A lysine on an exposed loop sits at the center of this site on a glyoxalase-like domain-containing protein from Bacteroidota, and the starting antibody Fv surrounds it with aspartates. All structures and binding outcomes here are computed predictions, with no assay behind them.

Target sequence: MSIPFEAGINIAIKIPKSKYEKTVAFHRDILKLAVEEKKIDNATVSRTHEVKFGNNIIWLDCVDNYTHSETWLQLTVPNVEEATQYLQLNGVEACDEIEELPENMHWITDSAGTVFNVQQTPS

Starting Fv: VH: EVQLVQSGAEVKKPGESLKISCKGSGYTSTDGWIGWVRQMPGKGLEWMGDIDPSEGRTYYSEKFKVQVTISADKSISTAYLQWSSLKASDTAMYYCARDGGSYGLPGAYWGQGTLVTVSS VL: DIVMTQTPLSLSVTPGQPASISCRSSQSLPGRYVDSALHWYLQKPGQSPQLLIYEASKRAEGVPDRFSGSGSGTDFTLKISRVEAEDVGVYYCMQSVNVYDTFGQGTKVEIK

Predicted structure:
């Protein structure tokens, strides 16, 4: 049977440190979206802001050593272990080394390098 | 083992300056946020502010924003809470606390507290 | 600031009986990869606060399973299935949704 992958609500935009403040200001002051700084304790993301964006949440993540922004997406599944096995059978390996994650979720990429979080569907 | 060790109790007079410390050890990362929490005698916990030691950014409760200065020295894993001119109303227990884990395990680790007594 | 309101503020419990503490927030408390950025702390007499429950329902390491947390949105509950003498102290809820953490007023739990 197929794994029911659904879209998650979280969109992370990885933003070079040198562009971070202006990018936050664009969303908050020019677009006038609801922007709020959130706590983060992560080895590779130094700051984050939540942007309410319709039914989605955009996370503006401050990262080092990037030259351009990247957009990372999210998928939800009923069972992460089963989804991981299915992905492995289809040649898709987790790449969790790119950023530290909580337990029971993974990073994967498509052939173009687009990053997806795989998380269990929230209760 | 993660530990936060605070400087010892202080007895001060109004108008004096004070800087208390919170030294951490046992982390796998030195980039965890350190928060300061006040507890007045017989009262509850009040968040005063945090420091993100990776960039030295501070975030203060509006109540405490002009009353104290939070700083850190990442090279010795130490955060500080500082008053330029103490008042009797600053008499309280002061705790430091550190977040644990990624994406929000706040106040996972607490110091033993520093009692500050300000009386004439 | 997000306002955290605890009820009751004081609770007197017969040993072995259950206890329940409510925490209500002025707005919802979502975390990025967690259901709720709502946490519970116990401060035993003369001690530093200690983390009991994080992310609404997860027990911190070493916390007995008689402690449980539940809730979502704006309404959260800490339950102690059978109160023991060592559970005396003040219980605080706290939110960490943004960089401006806030505590509830505290609930003092006593043995009668």

Numbering runs sequentially along each chain. Binder residues are marked heavy or light, and the rest belong to the target. The lysine is K39, which pairs with heavy D50, heavy D99 and light D101. The starting Fv is the first baseline.

## Candidate 1: heavy 103

Heavy Y103→F gives a predicted gain and becomes the baseline. The CDR-H3 tyrosine lies against I40, L101 and P102 and hydrogen-bonds to E99. Phenylalanine gives up that bond and rests along E100, L101 and P102. Light Y33 also picks up L101 and P102, while light R32 loses its hydrogen bond to T48. Better nonpolar packing around this target loop may outweigh the lost bonds.

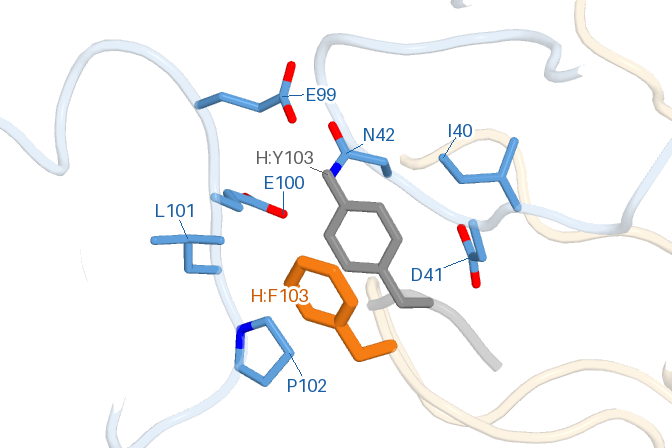
Heavy Y103→F near I40 and E99 to P102, with the old side chain gray, the new one orange and target residues blue. In every panel, a dashed line is a polar contact in that particular model; the discussion ignores those that don't recur across predictions.

## Candidate 2: CDR-H2, H3 and L1

With heavy S54→A + heavy E55→M + heavy S102→T + light Y33→P, predicted affinity falls sharply, so the baseline stays. The complex cannot be modelled reliably, leaving only the old contacts as clues. Methionine cannot keep the salt bridge from heavy E55 to K17, and proline removes the light Y33 ring from L101, P102 and M105 while restricting the backbone. Either could contribute.

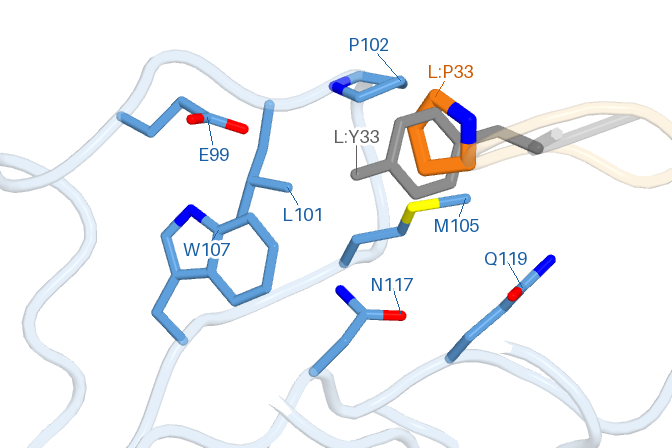
Light Y33→P with target L101, P102, M105 and W107.

## Candidate 3: heavy 54

Heavy S54→H leaves predicted affinity about level and is dropped. Neither serine nor histidine holds a steady contact from this CDR-H2 position, so the larger side chain apparently has nothing to add.

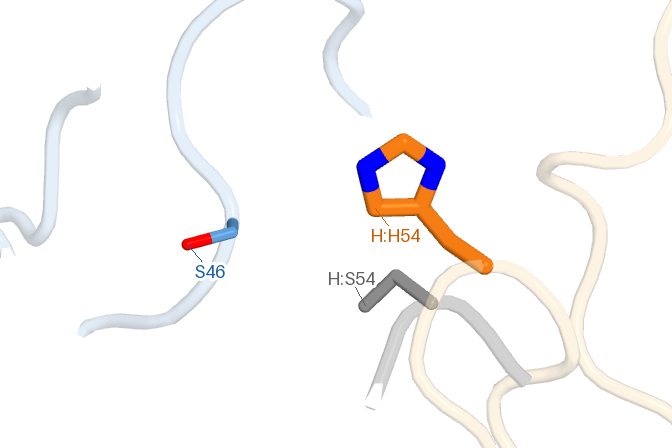
Heavy S54→H with target S46.

## Candidate 4: heavy 31

Heavy D31→N makes no real difference to the calculation, and the baseline stands. The CDR-H1 aspartate only grazes D41, and asparagine just brushes D41, N42 and A43. Removing a negative charge near D41 seems insufficient by itself.

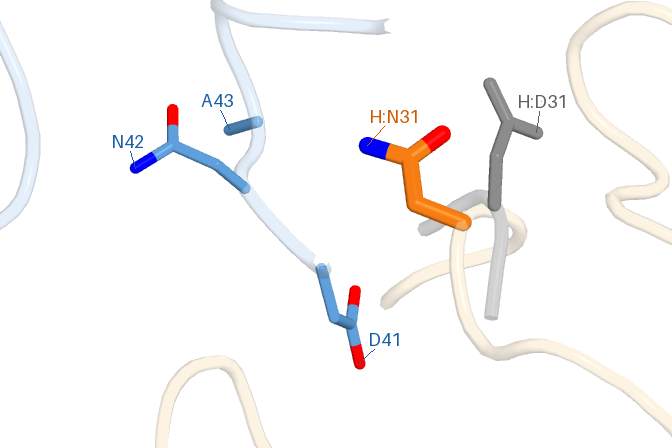
Heavy D31→N with target D41, N42 and A43.

## Candidate 5: light 99

Light V99→R is disfavored by the calculation and set aside. In CDR-L3, valine fits against E37 and K38, whereas arginine only skims E37 to K39. Its neighbors suffer too: light V97 and light N98 lose their packing on K38 and E36, respectively, and light D101 loses its salt bridge to K39. A long cation probably fits poorly beside these lysines.

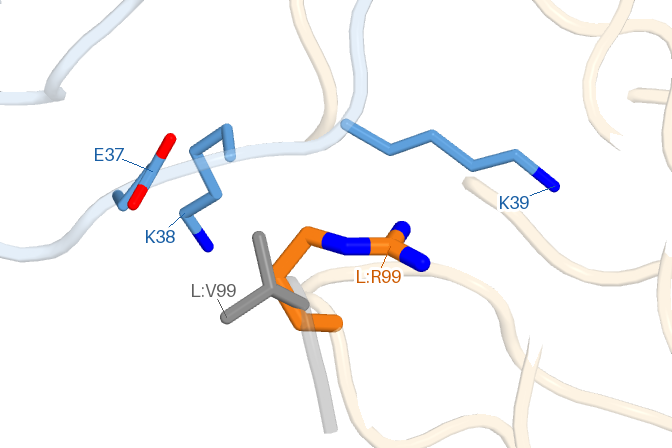
Light V99→R with target E37, K38 and K39.

## Candidate 6: three aromatics and a serine

Heavy S54→G + heavy Y59→E + heavy F103→W + light Y33→V brings a large predicted loss and is discarded. No dependable binding geometry emerges. In the baseline, heavy Y59 leans on E37 and hydrogen-bonds to it, so glutamate there could be repelled. The rings at heavy 103 and light 33 share L101 and P102, and resizing both may spoil that fit. No single edit can be blamed.

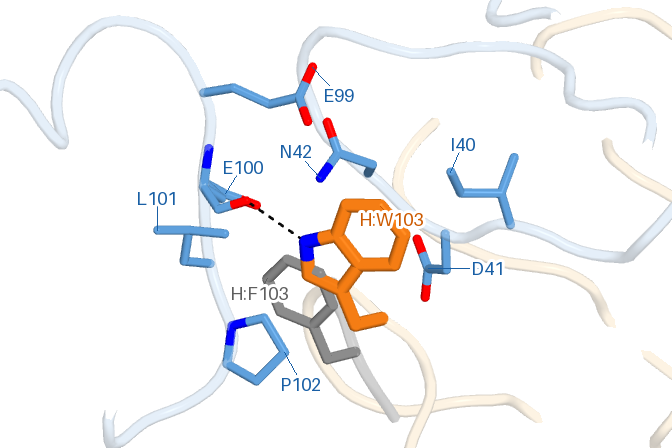
Heavy F103→W with target I40 to N42 and E99 to P102.

## Candidate 7: heavy 31, 33 and 52

The modelled interaction gets stronger with heavy D31→T + heavy W33→Y + heavy D52→K, which becomes the baseline. Threonine hydrogen-bonds to D41, which the aspartate hardly reaches. Tyrosine keeps tryptophan's contact with K39 and adds packing and a backbone hydrogen bond at I40. Lysine, replacing an aspartate that grazes S46, also bonds to the I40 backbone.

Elsewhere, heavy S29 bonds to D41 and heavy E55 settles against S46, though light Y33 leaves L101. Supplying hydrogen-bond donors to the I40 and D41 loop plausibly explains the gain, but the credit belongs to the group.

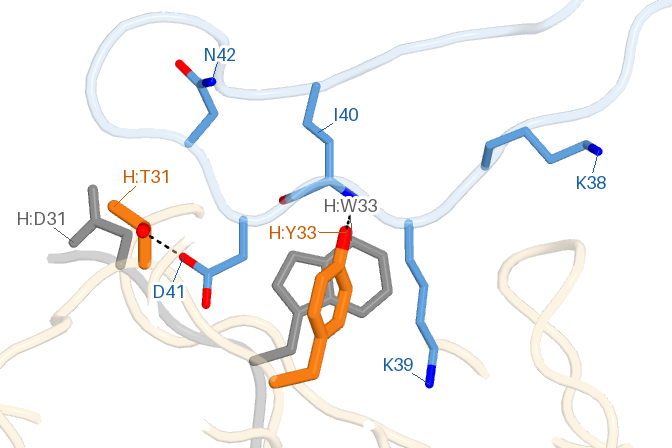
Heavy W33→Y and heavy D31→T with target K38 to N42.

## Candidate 8: heavy 103

Heavy F103→Y produces essentially no predicted change, so phenylalanine stays. Tyrosine keeps L101 and P102, trades E100 for I40 and hydrogen-bonds to N42, while heavy S102 bonds to the D41 backbone. Extra hydrogen bonds do not guarantee a gain, and phenylalanine's earlier advantage seems to depend on its surroundings.

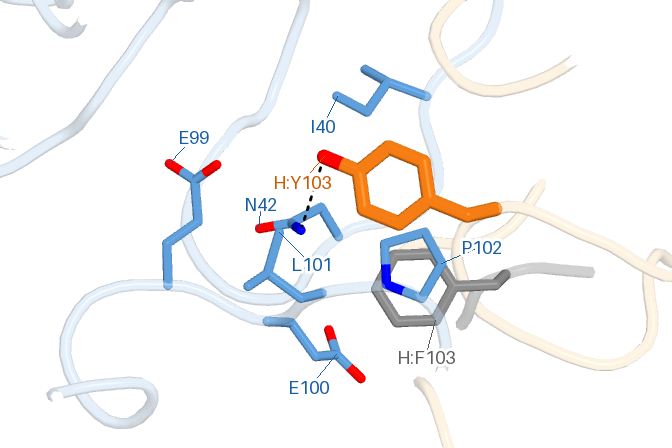
Heavy F103→Y with target I40, N42 and E99 to P102.

## Candidate 9: light 33

Predicted affinity holds steady with light Y33→F, which is not kept. Both rings lie on P102 and M105, although light V97 loses its packing against K38. The hydroxyl at this CDR-L1 position appears dispensable.

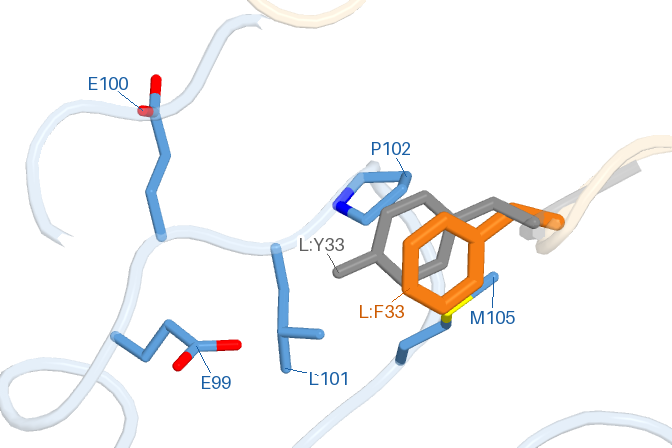
Light Y33→F with target L101, P102 and M105.

## Candidate 10: heavy 33, 50, 103 and light 98

Heavy Y33→D + heavy D50→R + heavy F103→Y + light N98→D comes out about even in the calculation, leaving the baseline in place. Heavy D33 gives up the ring's hold on K39 and I40 and sits near the like-charged D41. Heavy R50 presses a positive charge against K39 in place of a salt bridge, light D98 lets go of E36 and K38, and heavy E55 loses K17.

In return, heavy Y103 adds a backbone hydrogen bond with D41 and packing on N42, and heavy D99 pairs with K39. These may compensate, but the contacts do not fully explain why so much disruption costs so little.

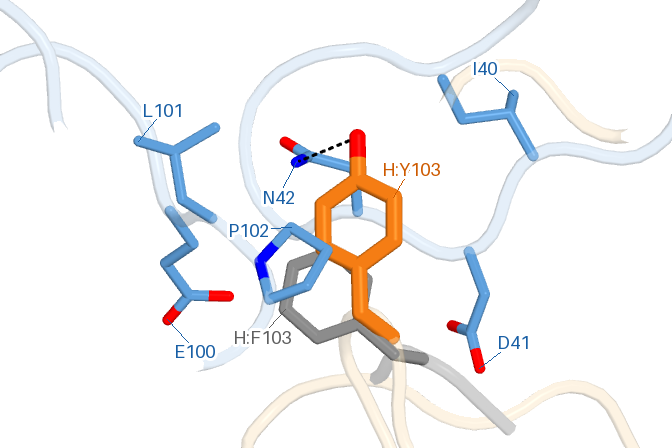
Heavy F103→Y with target D41, N42 and E100 to P102.

## Candidate 11: heavy 50, 55 and 103

For heavy D50→R + heavy E55→S + heavy F103→M, predicted affinity is lower, and none is carried forward. Arginine again crowds K39, with heavy D99 again supplying a salt bridge. Serine reaches neither K17 nor S46, and methionine keeps E100 and P102 but misses L101. Candidate 10 tolerates both the arginine and the loss of K17, which casts suspicion on the missing ring without isolating it.

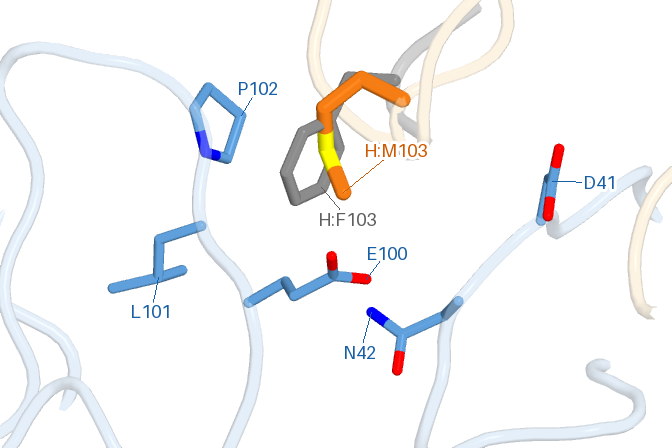
Heavy F103→M with target E100, L101 and P102.

## Candidate 12: heavy 102

Heavy S102→T is neutral in the calculation and is not adopted. This CDR-H3 position swaps a hydrogen bond to E100 for packing against D41, apparently an even trade.

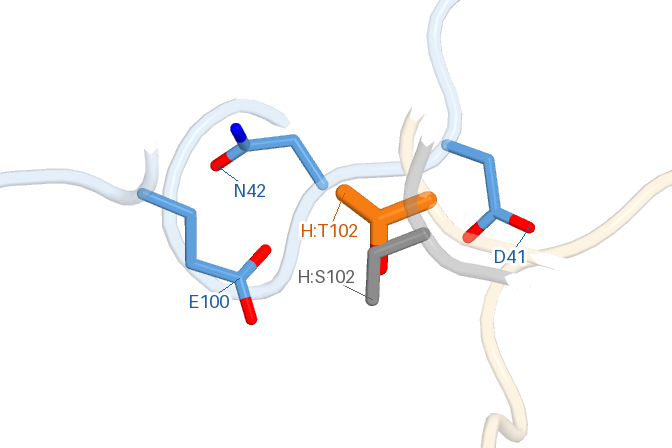
Heavy S102→T with target D41, N42 and E100.

## Candidate 13: CDR-H1, L1 and L3

Heavy S29→G + light R32→A + light N98→Y + light V99→A makes the modelled interaction much weaker, so the baseline remains. The binder's placement is too uncertain to read new contacts. Alanine cannot reproduce the salt bridge from light R32 to D61, its hydrogen bond to T48 or its reach across W59. The CDR-L3 edits alter residues that grip E36 to K39, and glycine removes the serine that bonds to D41. The damage may be cumulative.

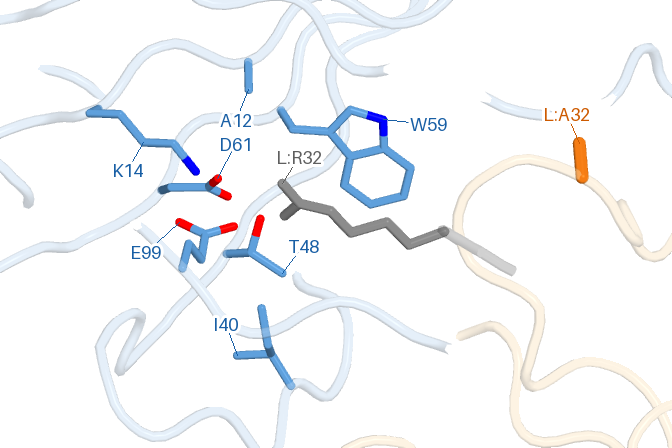
Light R32→A, laid onto the earlier design's pose, with target K14, T48, W59 and D61.

## Candidate 14: CDR-H3 and L1

Heavy S102→T + heavy G107→L + light G31→M + light Y33→F is favored by the calculation and becomes the baseline. Light F33 adds L101 and W107 to the tyrosine's P102 and M105, and light M31 brushes K39 and W59 where glycine has no lasting contact. Heavy T102 loses the bond to E100, and heavy 107 has no steady partner before or after. Nearby, heavy K52 gains a bond to the S46 backbone, while heavy S29 loses its bond to D41.

The threonine and phenylalanine edits are each neutral alone, so the gain presumably needs a glycine replacement or the combination. Stiffer or reshaped loops could be the reason, though contacts cannot establish that.

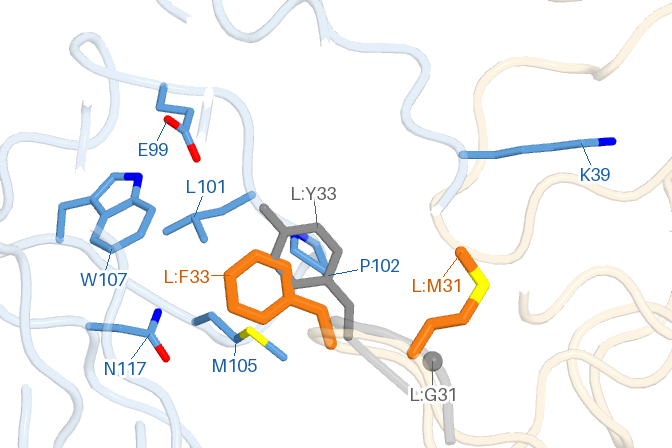
Light Y33→F and light G31→M with target K39, L101, P102, M105 and W107.

## Candidate 15: light 97

Predicted affinity rises with light V97→N, and the edit is kept. The backbone at this CDR-L3 position already hydrogen-bonds to K38, and asparagine adds a side-chain bond to it. An amide likely suits the lysine better than valine does. Heavy T31 also gains packing on N42, while heavy L105 leaves I40.

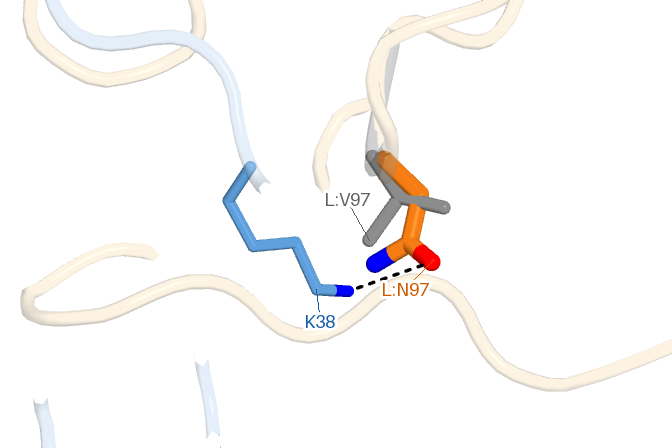
Light V97→N with target K38.

## What this target wants

Candidate 15 is the best design overall, with far higher predicted affinity than the start and a confidently modelled interface. It carries heavy D31→T + W33→Y + D52→K + S102→T + Y103→F + G107→L and light G31→M + Y33→F + V97→N.

Final Fv: VH: EVQLVQSGAEVKKPGESLKISCKGSGYTSTTGYIGWVRQMPGKGLEWMGDIKPSEGRTYYSEKFKVQVTISADKSISTAYLQWSSLKASDTAMYYCARDGGTFGLPLAYWGQGTLVTVSS VL: DIVMTQTPLSLSVTPGQPASISCRSSQSLPMRFVDSALHWYLQKPGQSPQLLIYEASKRAEGVPDRFSGSGSGTDFTLKISRVEAEDVGVYYCMQSNNVYDTFGQGTKVEIK

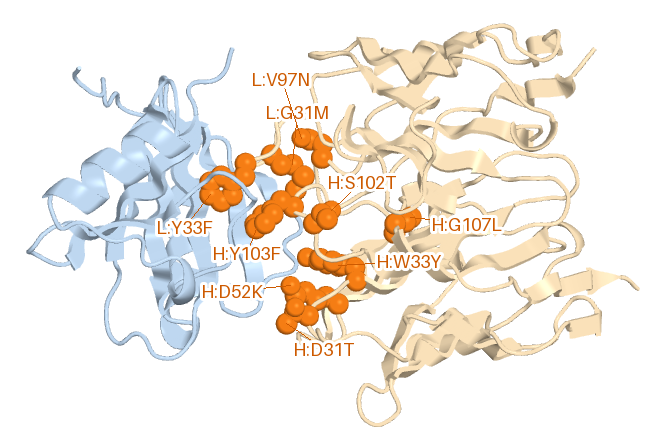
The final complex, with the target pale blue, the binder pale orange and side chains that differ from the start as orange spheres.

Around the K38 to D41 loop, the predictions favor polar partners: heavy D50 and light D101 for K39, an amide at light 97 for K38, and donors at heavy 31, 33 and 52 for D41 and the I40 backbone. On the nonpolar patch of L101, P102 and M105, they favor aromatic rings at heavy 103 and light 33, where phenylalanine suffices.

At the rim, the favored designs keep light R32 on W59 and D61, light N98 on E36, light V99 and heavy Y59 on E37, heavy E55 on K17 and heavy R57 on E21, though most of these are never tested alone.

The calculation disfavors arginine in place of the compact valine at light 99. It also disfavors the combinations that take a ring off the nonpolar patch or strip several light-chain contacts at once.